The target is bacterial cystathionine beta-lyase.

Target sequence: MNVLSMHALIGAYSSDGRVWMEELKKVLESNINLVYSFFQNEVQGVSLRKPEGTYVVVPNFENWCKVHGRTFDELLRSGVEVGVLWRDGRQFHIPYGIRLALGLPTQKLEEVLHRLKQYVL

Starting minibinder: DDEEEEEFEEIAEELEEIYKEMKKKGYRPGSIDDSIFDRIEKVQEKLENSGNPDLWIYIMRKSDGFVII

Structure prediction before any mutation:
């Protein structure tokens, strides 16, 4: 992610619009930790691979789908139905994976995790 | 520049339209049909293909209901 994208992210997070690179890195690392903690502690049957560079994670829902008797397409759709525009990992050759790009304000990420816990998972 | 701003507005308007349709049914499974889902997938493709962080932020600020992740 380039410096302009990082400034835009922090600008959405802070009204002052002034950000140091170290603060940007801390926000992104915090987002990664939130997602790892969520899938480790609040959801069963989802495995999570290490980040693939630019703050992207791809949780795998194969076991989750089996346990809940749901297809992967039904899962993908259910997130969209609560306003979570997440990305089908099959287009990136990761079956049962959903790509999550974590370069967003932490408050927005917390809203995503809340909706997923409450209505989807 | 001006073409990008038109694209931003078209995408934001499409998402607002979709959100209004979804809001009538509330946030729950089965609230949208296949044509709405296909429209959303096309928007996601446009966002990825643009590679433009300003589009991403514009949509995040304009959208009241969707979170792009």
């Amino acid at each position: 992610m380039n410096v302009l994208s990082m400034h835009a992210l922090i600008g959405a997070y802070s009204s002052d619009g002034r950000v140091w690179m170290e603060e940007l890195k801390k926000v992104l690392e915090s987002n990664i930790n939130l997602v790892y903690s969520f899938f480790q502690n609040e959801v069963q049957g989802v495995s999570l691979r290490k980040p693939e560079g630019t703050y992207v994670v791809v949780p795998n829902f194969e076991n989750w789908c089996k346990v809940h008797g749901r297809t992967f397409d039904e899962l993908l759709r259910s997130g969209v139905e609560v306003g979570v525009l997440w990305r089908d990992g099959r287009q990136f050759h990761i079956p049962y994976g959903i790509r999550l790009a974590l370069g967003l304000p932490t408050q927005k990420l917390e809203e995503v995790l809340h909706r997923l816990k409450q209505y989807v998972l | 520049d001006d073409e990008e701003e038109e694209e931003f507005e078209e995408i934001a308007e499409e998402l607002e339209e979709i959100y209004k349709e979804m809001k009538k049914k509330g946030y729950r499974p089965g609230s949208i049909d296949d044509s709405i889902f296909d429209r959303i997938e096309k928007v996601q493709e446009k966002l990825e293909n643009s590679g433009n962080p300003d589009l991403w932020i514009y949509i995040m600020r304009k959208s009241d209901g969707f979170v792009i992740i």

None of these binders has been made or tested, and every structure and binding effect is a prediction.

The first trial combines L15F and I69R. The binder's L15 only grazes target L85, while I69, its last residue, forms backbone hydrogen bonds with L85 and nestles against target W86, L100 and L102. The variant ranks worse and cannot be placed reliably on the target. A charged arginine probably suits those hydrophobic neighbors poorly, though L15F may contribute.

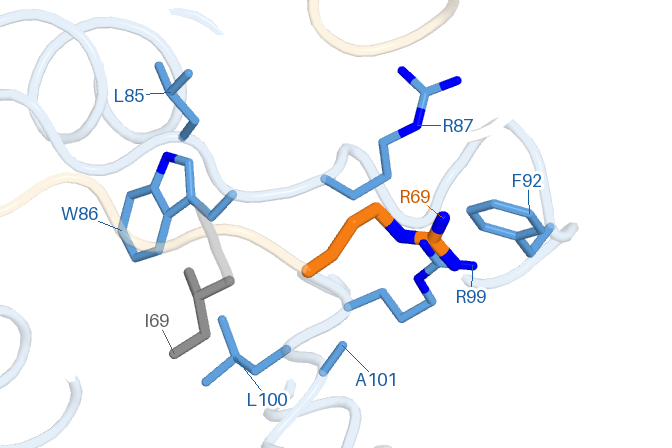
I69R, laid onto the earlier pose near target L85, W86 and L100, with the old side chain gray, the new one orange and the target blue. The close-ups each come from a single predicted structure, whose polar contacts are dashed; the description keeps to bonds found in a majority of the models.

Next come I32K and F66L. I32 rests against target E81 and hydrogen-bonds through its backbone to R77, and F66 covers target G83 and L85. The pair is predicted to weaken binding, leaving no dependable pose. Lysine may be unwelcome near R77, or leucine may cover less surface than the ring.

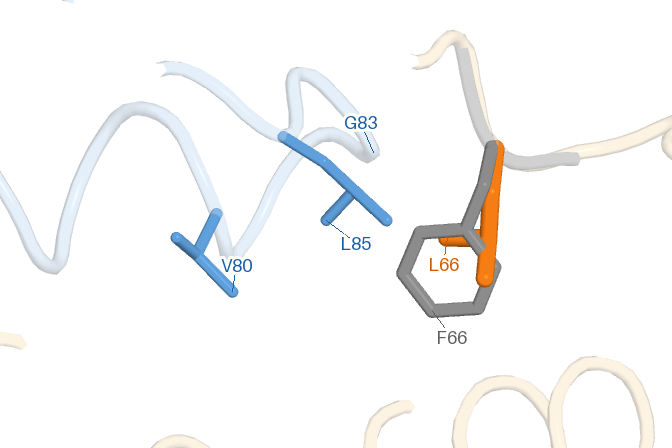
F66L beside target V80, G83 and L85.

Trial 3 makes Q44K and V67I. Q44 lies against target L85 and hydrogen-bonds to the W86 backbone. V67 pairs its backbone with target G83 and L85, and its side chain meets K108 and V112. This is a better predicted binder, and it becomes the parent sequence. Both positions keep their contacts, I67 also reaches target E111, and the binder's Y27 and P29 gain contacts around V82. Isoleucine's extra carbon may fill its site more fully, but either substitution could be responsible.

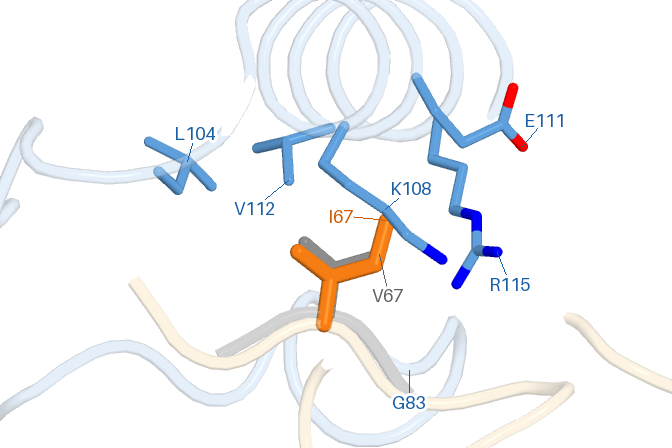
V67I among target G83, K108, E111 and V112.

Trial 4 brings Y27R, P29G, I40T and I57A. On the target, Y27 contacts V82, G83 and R115, P29 touches S78, V82 and Y119, I40 meets V80, and I57 meets A8. Predicted binding is essentially unchanged, so the parent sequence stays. R27 forms a salt bridge with target E81, G29 loses touch, T40 contacts V80 and L85, and A57 shifts to G11. Gains and losses may cancel.

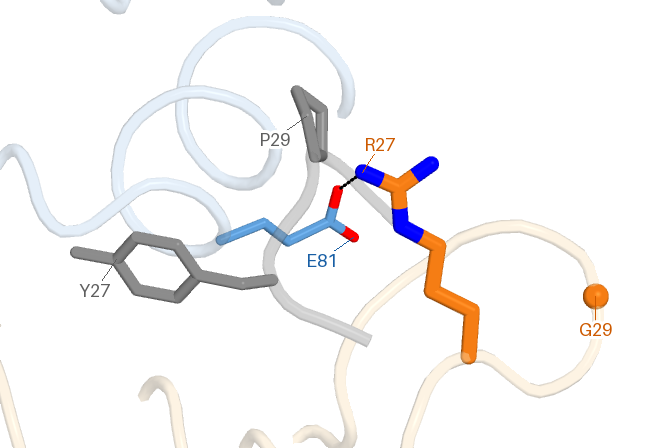
Y27R and P29G near target E81, with the old binder laid onto the new pose.

F66D and I69K follow, replacing the ring over target G83 and L85 and the isoleucine beside W86 and L100. They are expected to reduce affinity sharply, and no trustworthy pose emerges. Both put charge on largely nonpolar surface, where shedding water is probably costly.

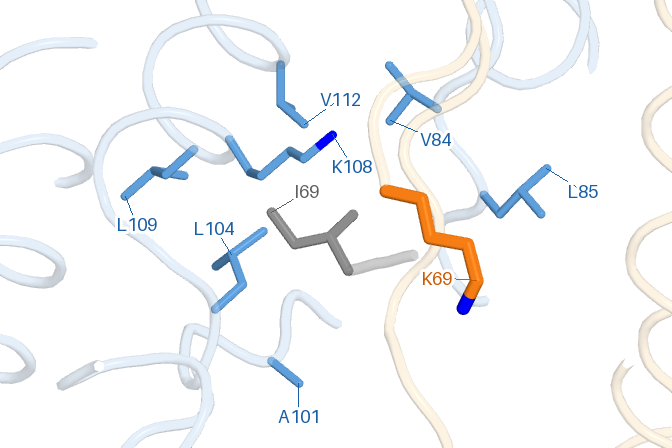
I69K, laid onto the earlier pose near target V84, L85, A101 and L104.

Trial 6 combines E48I, P53Y, F66Y and I68T. E48 forms a salt bridge with target R87, P53 has no lasting contact, and F66 and I68 both touch L85. The result is a much poorer predicted binder whose placement is uncertain. Losing the salt bridge or adding hydroxyls near L85 could each matter.

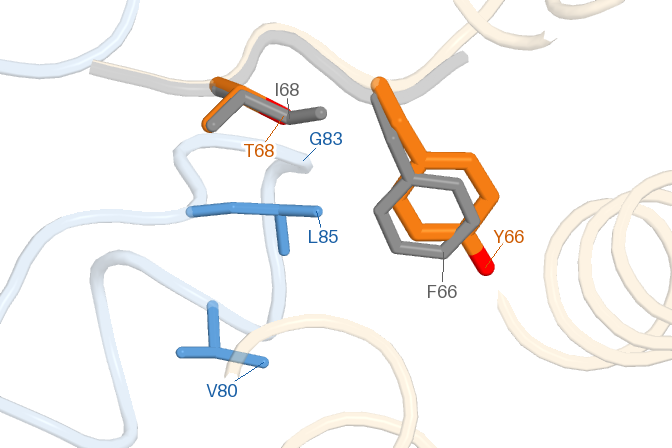
F66Y and I68T near target V80, G83 and L85.

Trial 7 introduces Y27P, F37Y, E45Q and W56F. Y27 engages target V82, G83 and R115, F37 lies across R77 and V80, E45 has no steady partner, and W56 brushes S5. Predicted binding is improved, and all four enter the parent sequence. P27 now touches target Y119, Y37 keeps the same partners, and Q45 and F56 make little or no contact. Proline might stiffen the loop, but the contacts do not explain the gain.

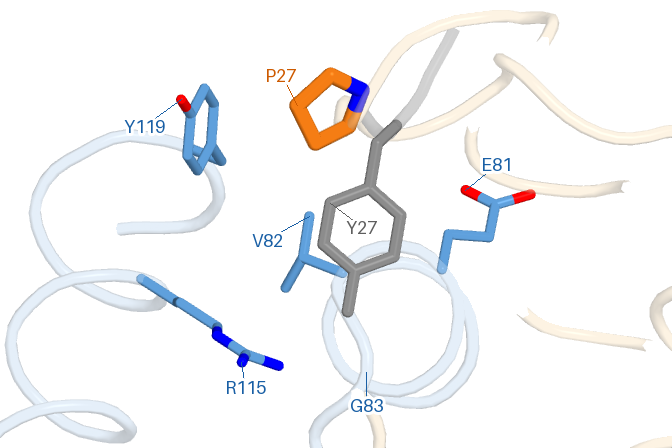
Y27P near target V82, G83, R115 and Y119.

M60N is tried alone, at a methionine that leans on target L104 and K108. It is predicted to strengthen binding and is carried forward. N60 gives up those contacts and makes a backbone hydrogen bond to K108. Since that bond does not use the side chain, a smaller residue may simply let the end of the binder's third helix settle more favorably.

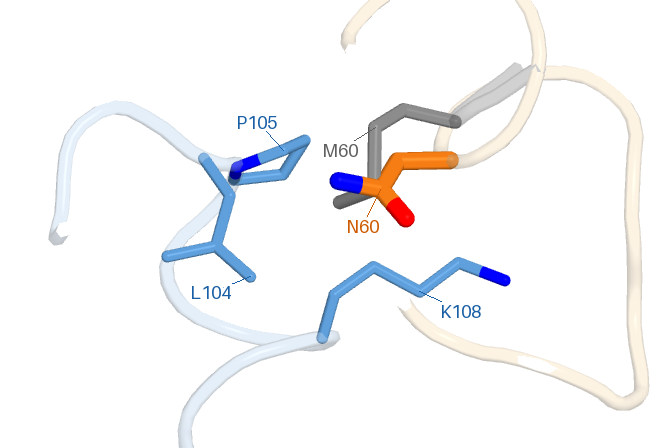
M60N beside target L104, P105 and K108.

Trial 9 pairs L47N with F66Y. L47 is at the fringe of target L85, and F66 covers G83 and L85. The variant ranks far worse. N47 makes no steady contact, while Y66 keeps the same partners. The added hydroxyl may be poorly accommodated, or asparagine, a weak helix former, may unsettle the binder's second helix.

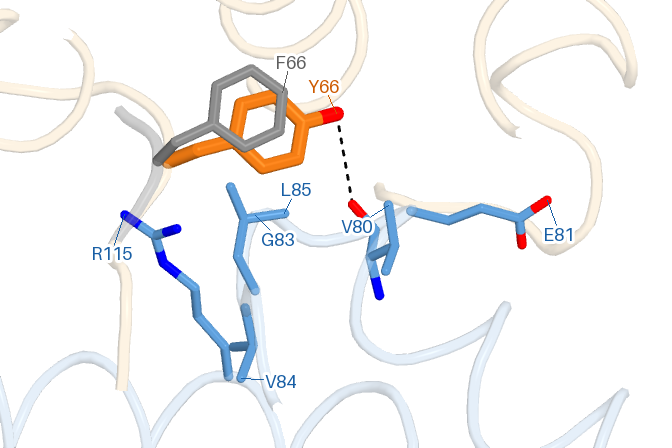
F66Y among target V80, G83, V84 and L85.

Then come E48D and D64K. E48 lies along target R87, and D64 sits just within reach of K108 and R115. Predicted binding is reduced. D48 forms a salt bridge with R87, while K64 only skims R115. A lysine near the target's positive K108 and R115 is a plausible cause, though this trial cannot isolate it.

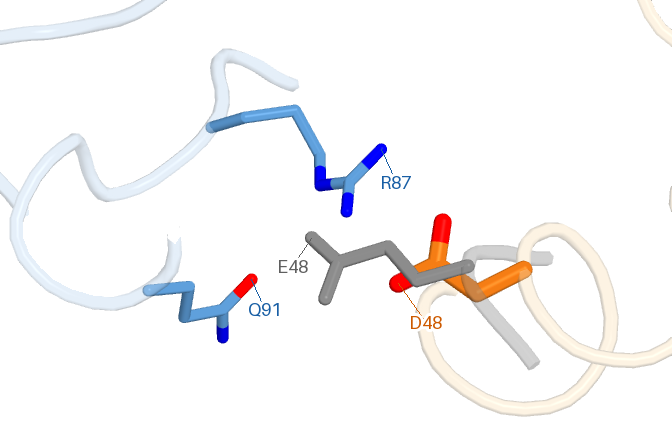
E48D beside target R87 and Q91.

Trial 11 makes G26I and P29W. G26 has no regular partner, and P29 touches target S78, V82 and Y119. The substitutions are expected to enhance affinity, and both join the parent sequence. I26 stays off the target, whereas W29 spreads across V82, G83, R115 and Y119. Its broad ring probably buries more surface, and aromatic rings often sit well against arginine.

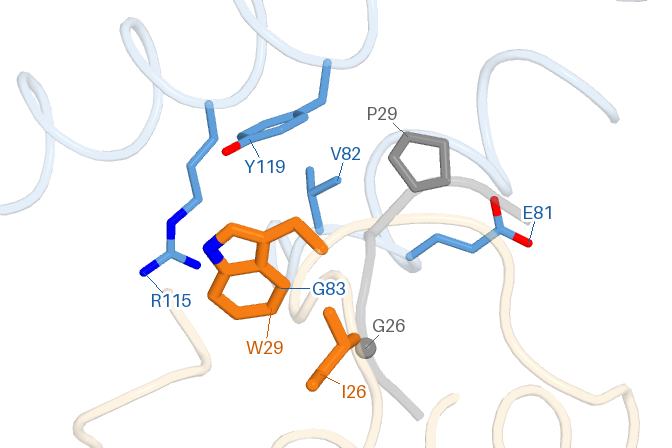
P29W and G26I near target V82, G83, R115 and Y119, with the old binder laid onto the new pose.

I40H changes only the isoleucine resting on target V80. It ranks far worse. H40 touches both V80 and L85, but the binder's K44 loses contact with V80. Threonine was tolerated here alongside other substitutions, so the ring's bulk and shape seem likelier causes than polarity alone.

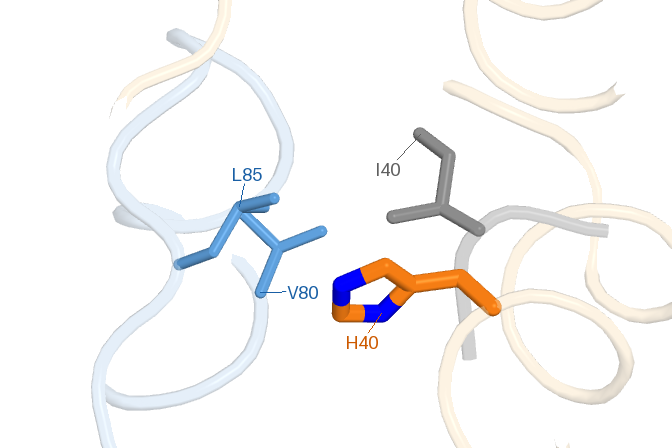
I40H against target V80 and L85.

W29G removes the ring spanning target V82, G83, R115 and Y119. This is a poorer predicted binder. G29 holds no steady contact, and the binder's K44 slips away from V80 and L85. Because I26 is still present, the trial shows that tryptophan itself contributes, probably through the surface it covers. Glycine in trial 4 replaced only a proline, with less to lose.

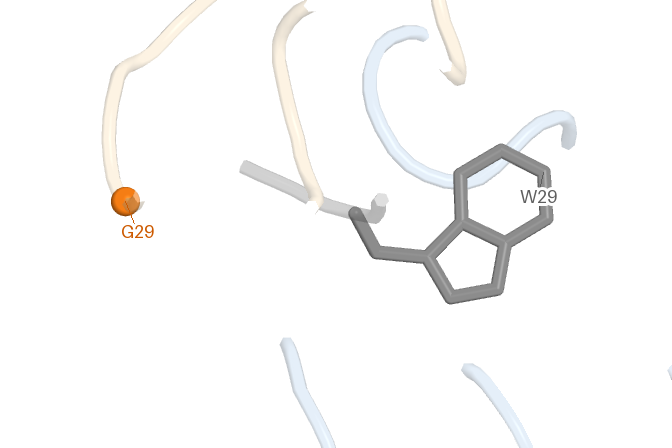
W29G, with the old binder laid onto the new pose and no target residue near enough to draw.

K44E reverses the charge of a residue that lies against target V80 and L85 and hydrogen-bonds to the W86 backbone. It is predicted to weaken binding greatly. E44 makes only glancing contact with L85 and W86, and the binder's W29 moves to target W64 and R70. Glutamine and lysine can both donate a hydrogen bond to a backbone carbonyl, while glutamate normally cannot, which may explain the loss.

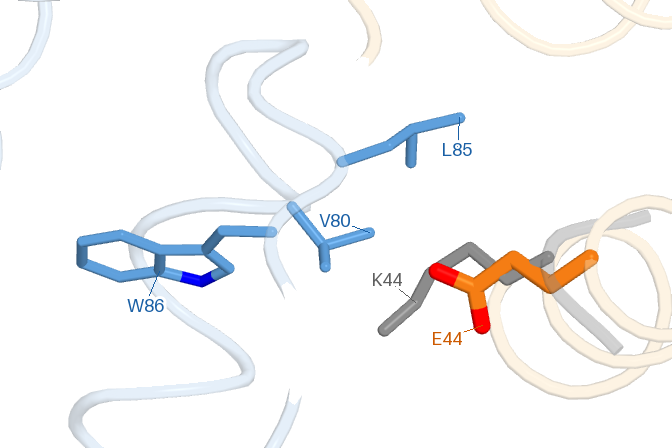
K44E near target V80, L85 and W86.

Trial 15 combines I32E, I40W, E41L and I69Y. I32 sits by target R77 and E81, I40 rests on V80, E41 grazes V80, and I69 tucks against W86, L100 and L102. Predicted binding is greatly reduced, and the pose is unresolved. Glutamate may be repelled by E81, and the large rings may not fit where isoleucines did.

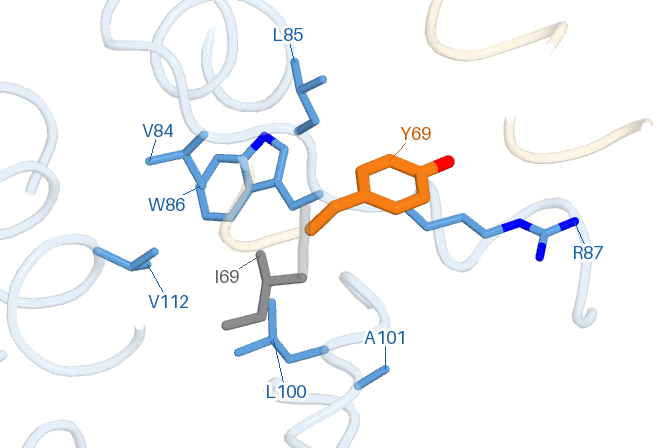
I69Y, laid onto the earlier pose near target L85, W86, L100 and A101.

Trial 16 tries L15D, Y37H, E48A and I67L. On the target, L15 brushes L85, Y37 covers R77 and V80, E48 meets R87, and I67 pairs with G83 and L85 while touching K108, E111 and V112. The variant ranks far worse. The pose changes, with D15, H37 and A48 out of contact, although L67 keeps its partners and adds R115. Lost support from the binder's second helix is one possible cause.

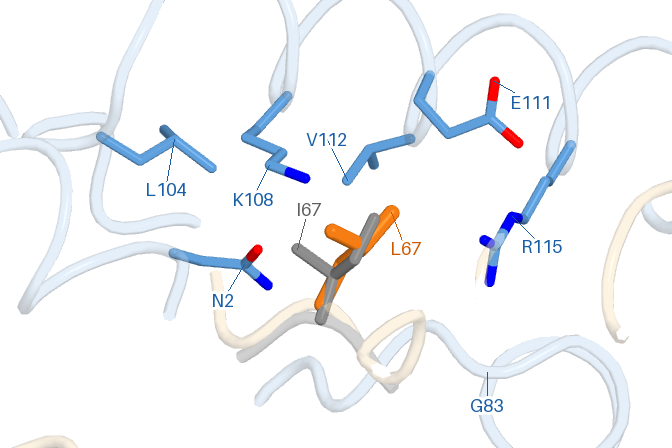
I67L among target G83, K108, E111, V112 and R115.

E48D returns, now with E16N. E48 lies against target R87, and E16 has no consistent contact. Predicted binding is about the same, and the parent sequence is retained. D48 again forms a salt bridge with R87, and N16 stays clear of the target. Either acid seems acceptable at 48, which points to D64K as the problem in trial 10, although the parent sequence has changed since then.

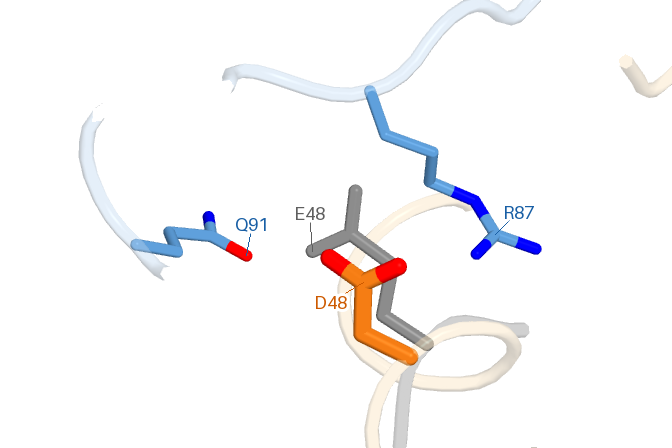
E48D next to target R87 and Q91.

Trial 18 makes I32A and D34R. I32 contacts target R77 and E81, and D34 forms a salt bridge with R77. These are expected to reduce affinity substantially. Neither new residue holds a contact, and the binder's W29 and Y37 also lose partners. Alanine offers little surface, and arginine probably turns attraction to R77 into repulsion.

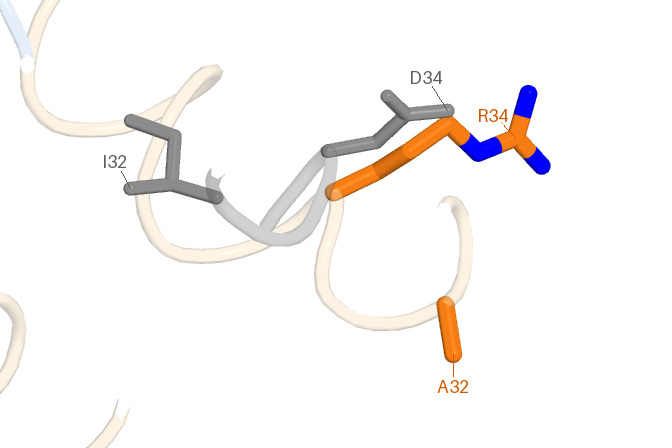
I32A and D34R, with the old binder laid onto the new pose and no target residue within drawing range.

Trial 19 pairs I32T with R61N. I32 adjoins target R77 and E81, and R61 hydrogen-bonds to the A8 backbone. The outcome is a much poorer predicted binder. T32 keeps the same contacts, but N61 merely brushes target P105, and the binder's W29 shifts to R70 and E74. Asparagine is probably too short to reach A8, though threonine may share the blame.

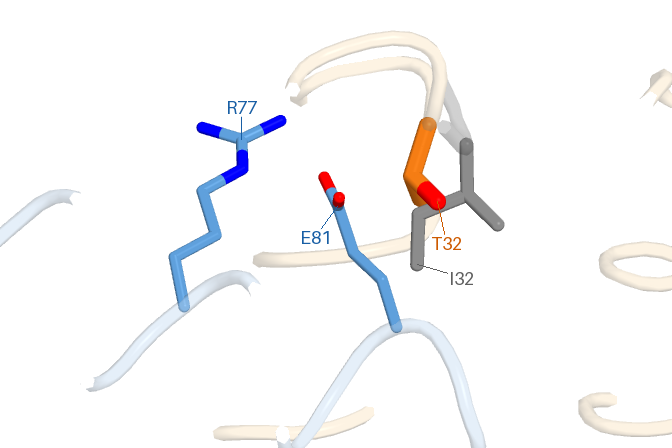
I32T beside target R77 and E81.

The best design overall is the one from trial 11, carrying G26I, Y27P, P29W, F37Y, Q44K, E45Q, W56F, M60N and V67I. It ranks far better than the start, and its interface is predicted with confidence.

Final sequence: DDEEEEEFEEIAEELEEIYKEMKKKIPRWGSIDDSIYDRIEKVKQKLENSGNPDLFIYINRKSDGFIII

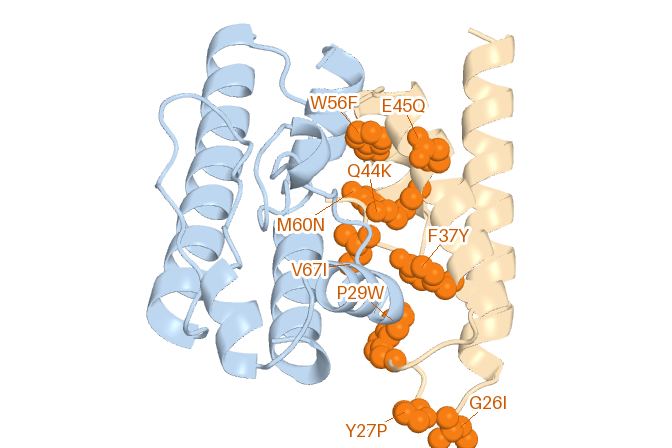
The final complex, with the target pale blue, the binder pale orange and the side chains that differ from the start as orange spheres.

What the predictions favor for this target is a binder tail that pairs its backbone with target G83 and L85 and presents hydrophobic side chains: phenylalanine at 66, isoleucine at 67 toward target K108, E111 and V112, and isoleucine at 69 toward W86, L100 and L102. They also favor tryptophan at binder position 29, across target V82, R115 and Y119, and asparagine over methionine at 60.

Along the binder's second helix, the preferred pattern is an acid at 34 for target R77, an aromatic ring at 37 over R77 and V80, a compact side chain such as isoleucine at 40, a hydrogen-bond donor such as lysine at 44 for the W86 backbone, and an acid at 48 for R87. The binder's I32, beside target E81, and R61, reaching the A8 backbone, appear worth keeping.

The clearest things to avoid, each tried alone, are glutamate at 44, histidine at 40 and glycine in place of W29. Every variant that altered binder position 32, 66 or 69 also ranked worse, as did those with a positive charge at 34 or 64, but those substitutions always came with others, so their individual costs remain uncertain.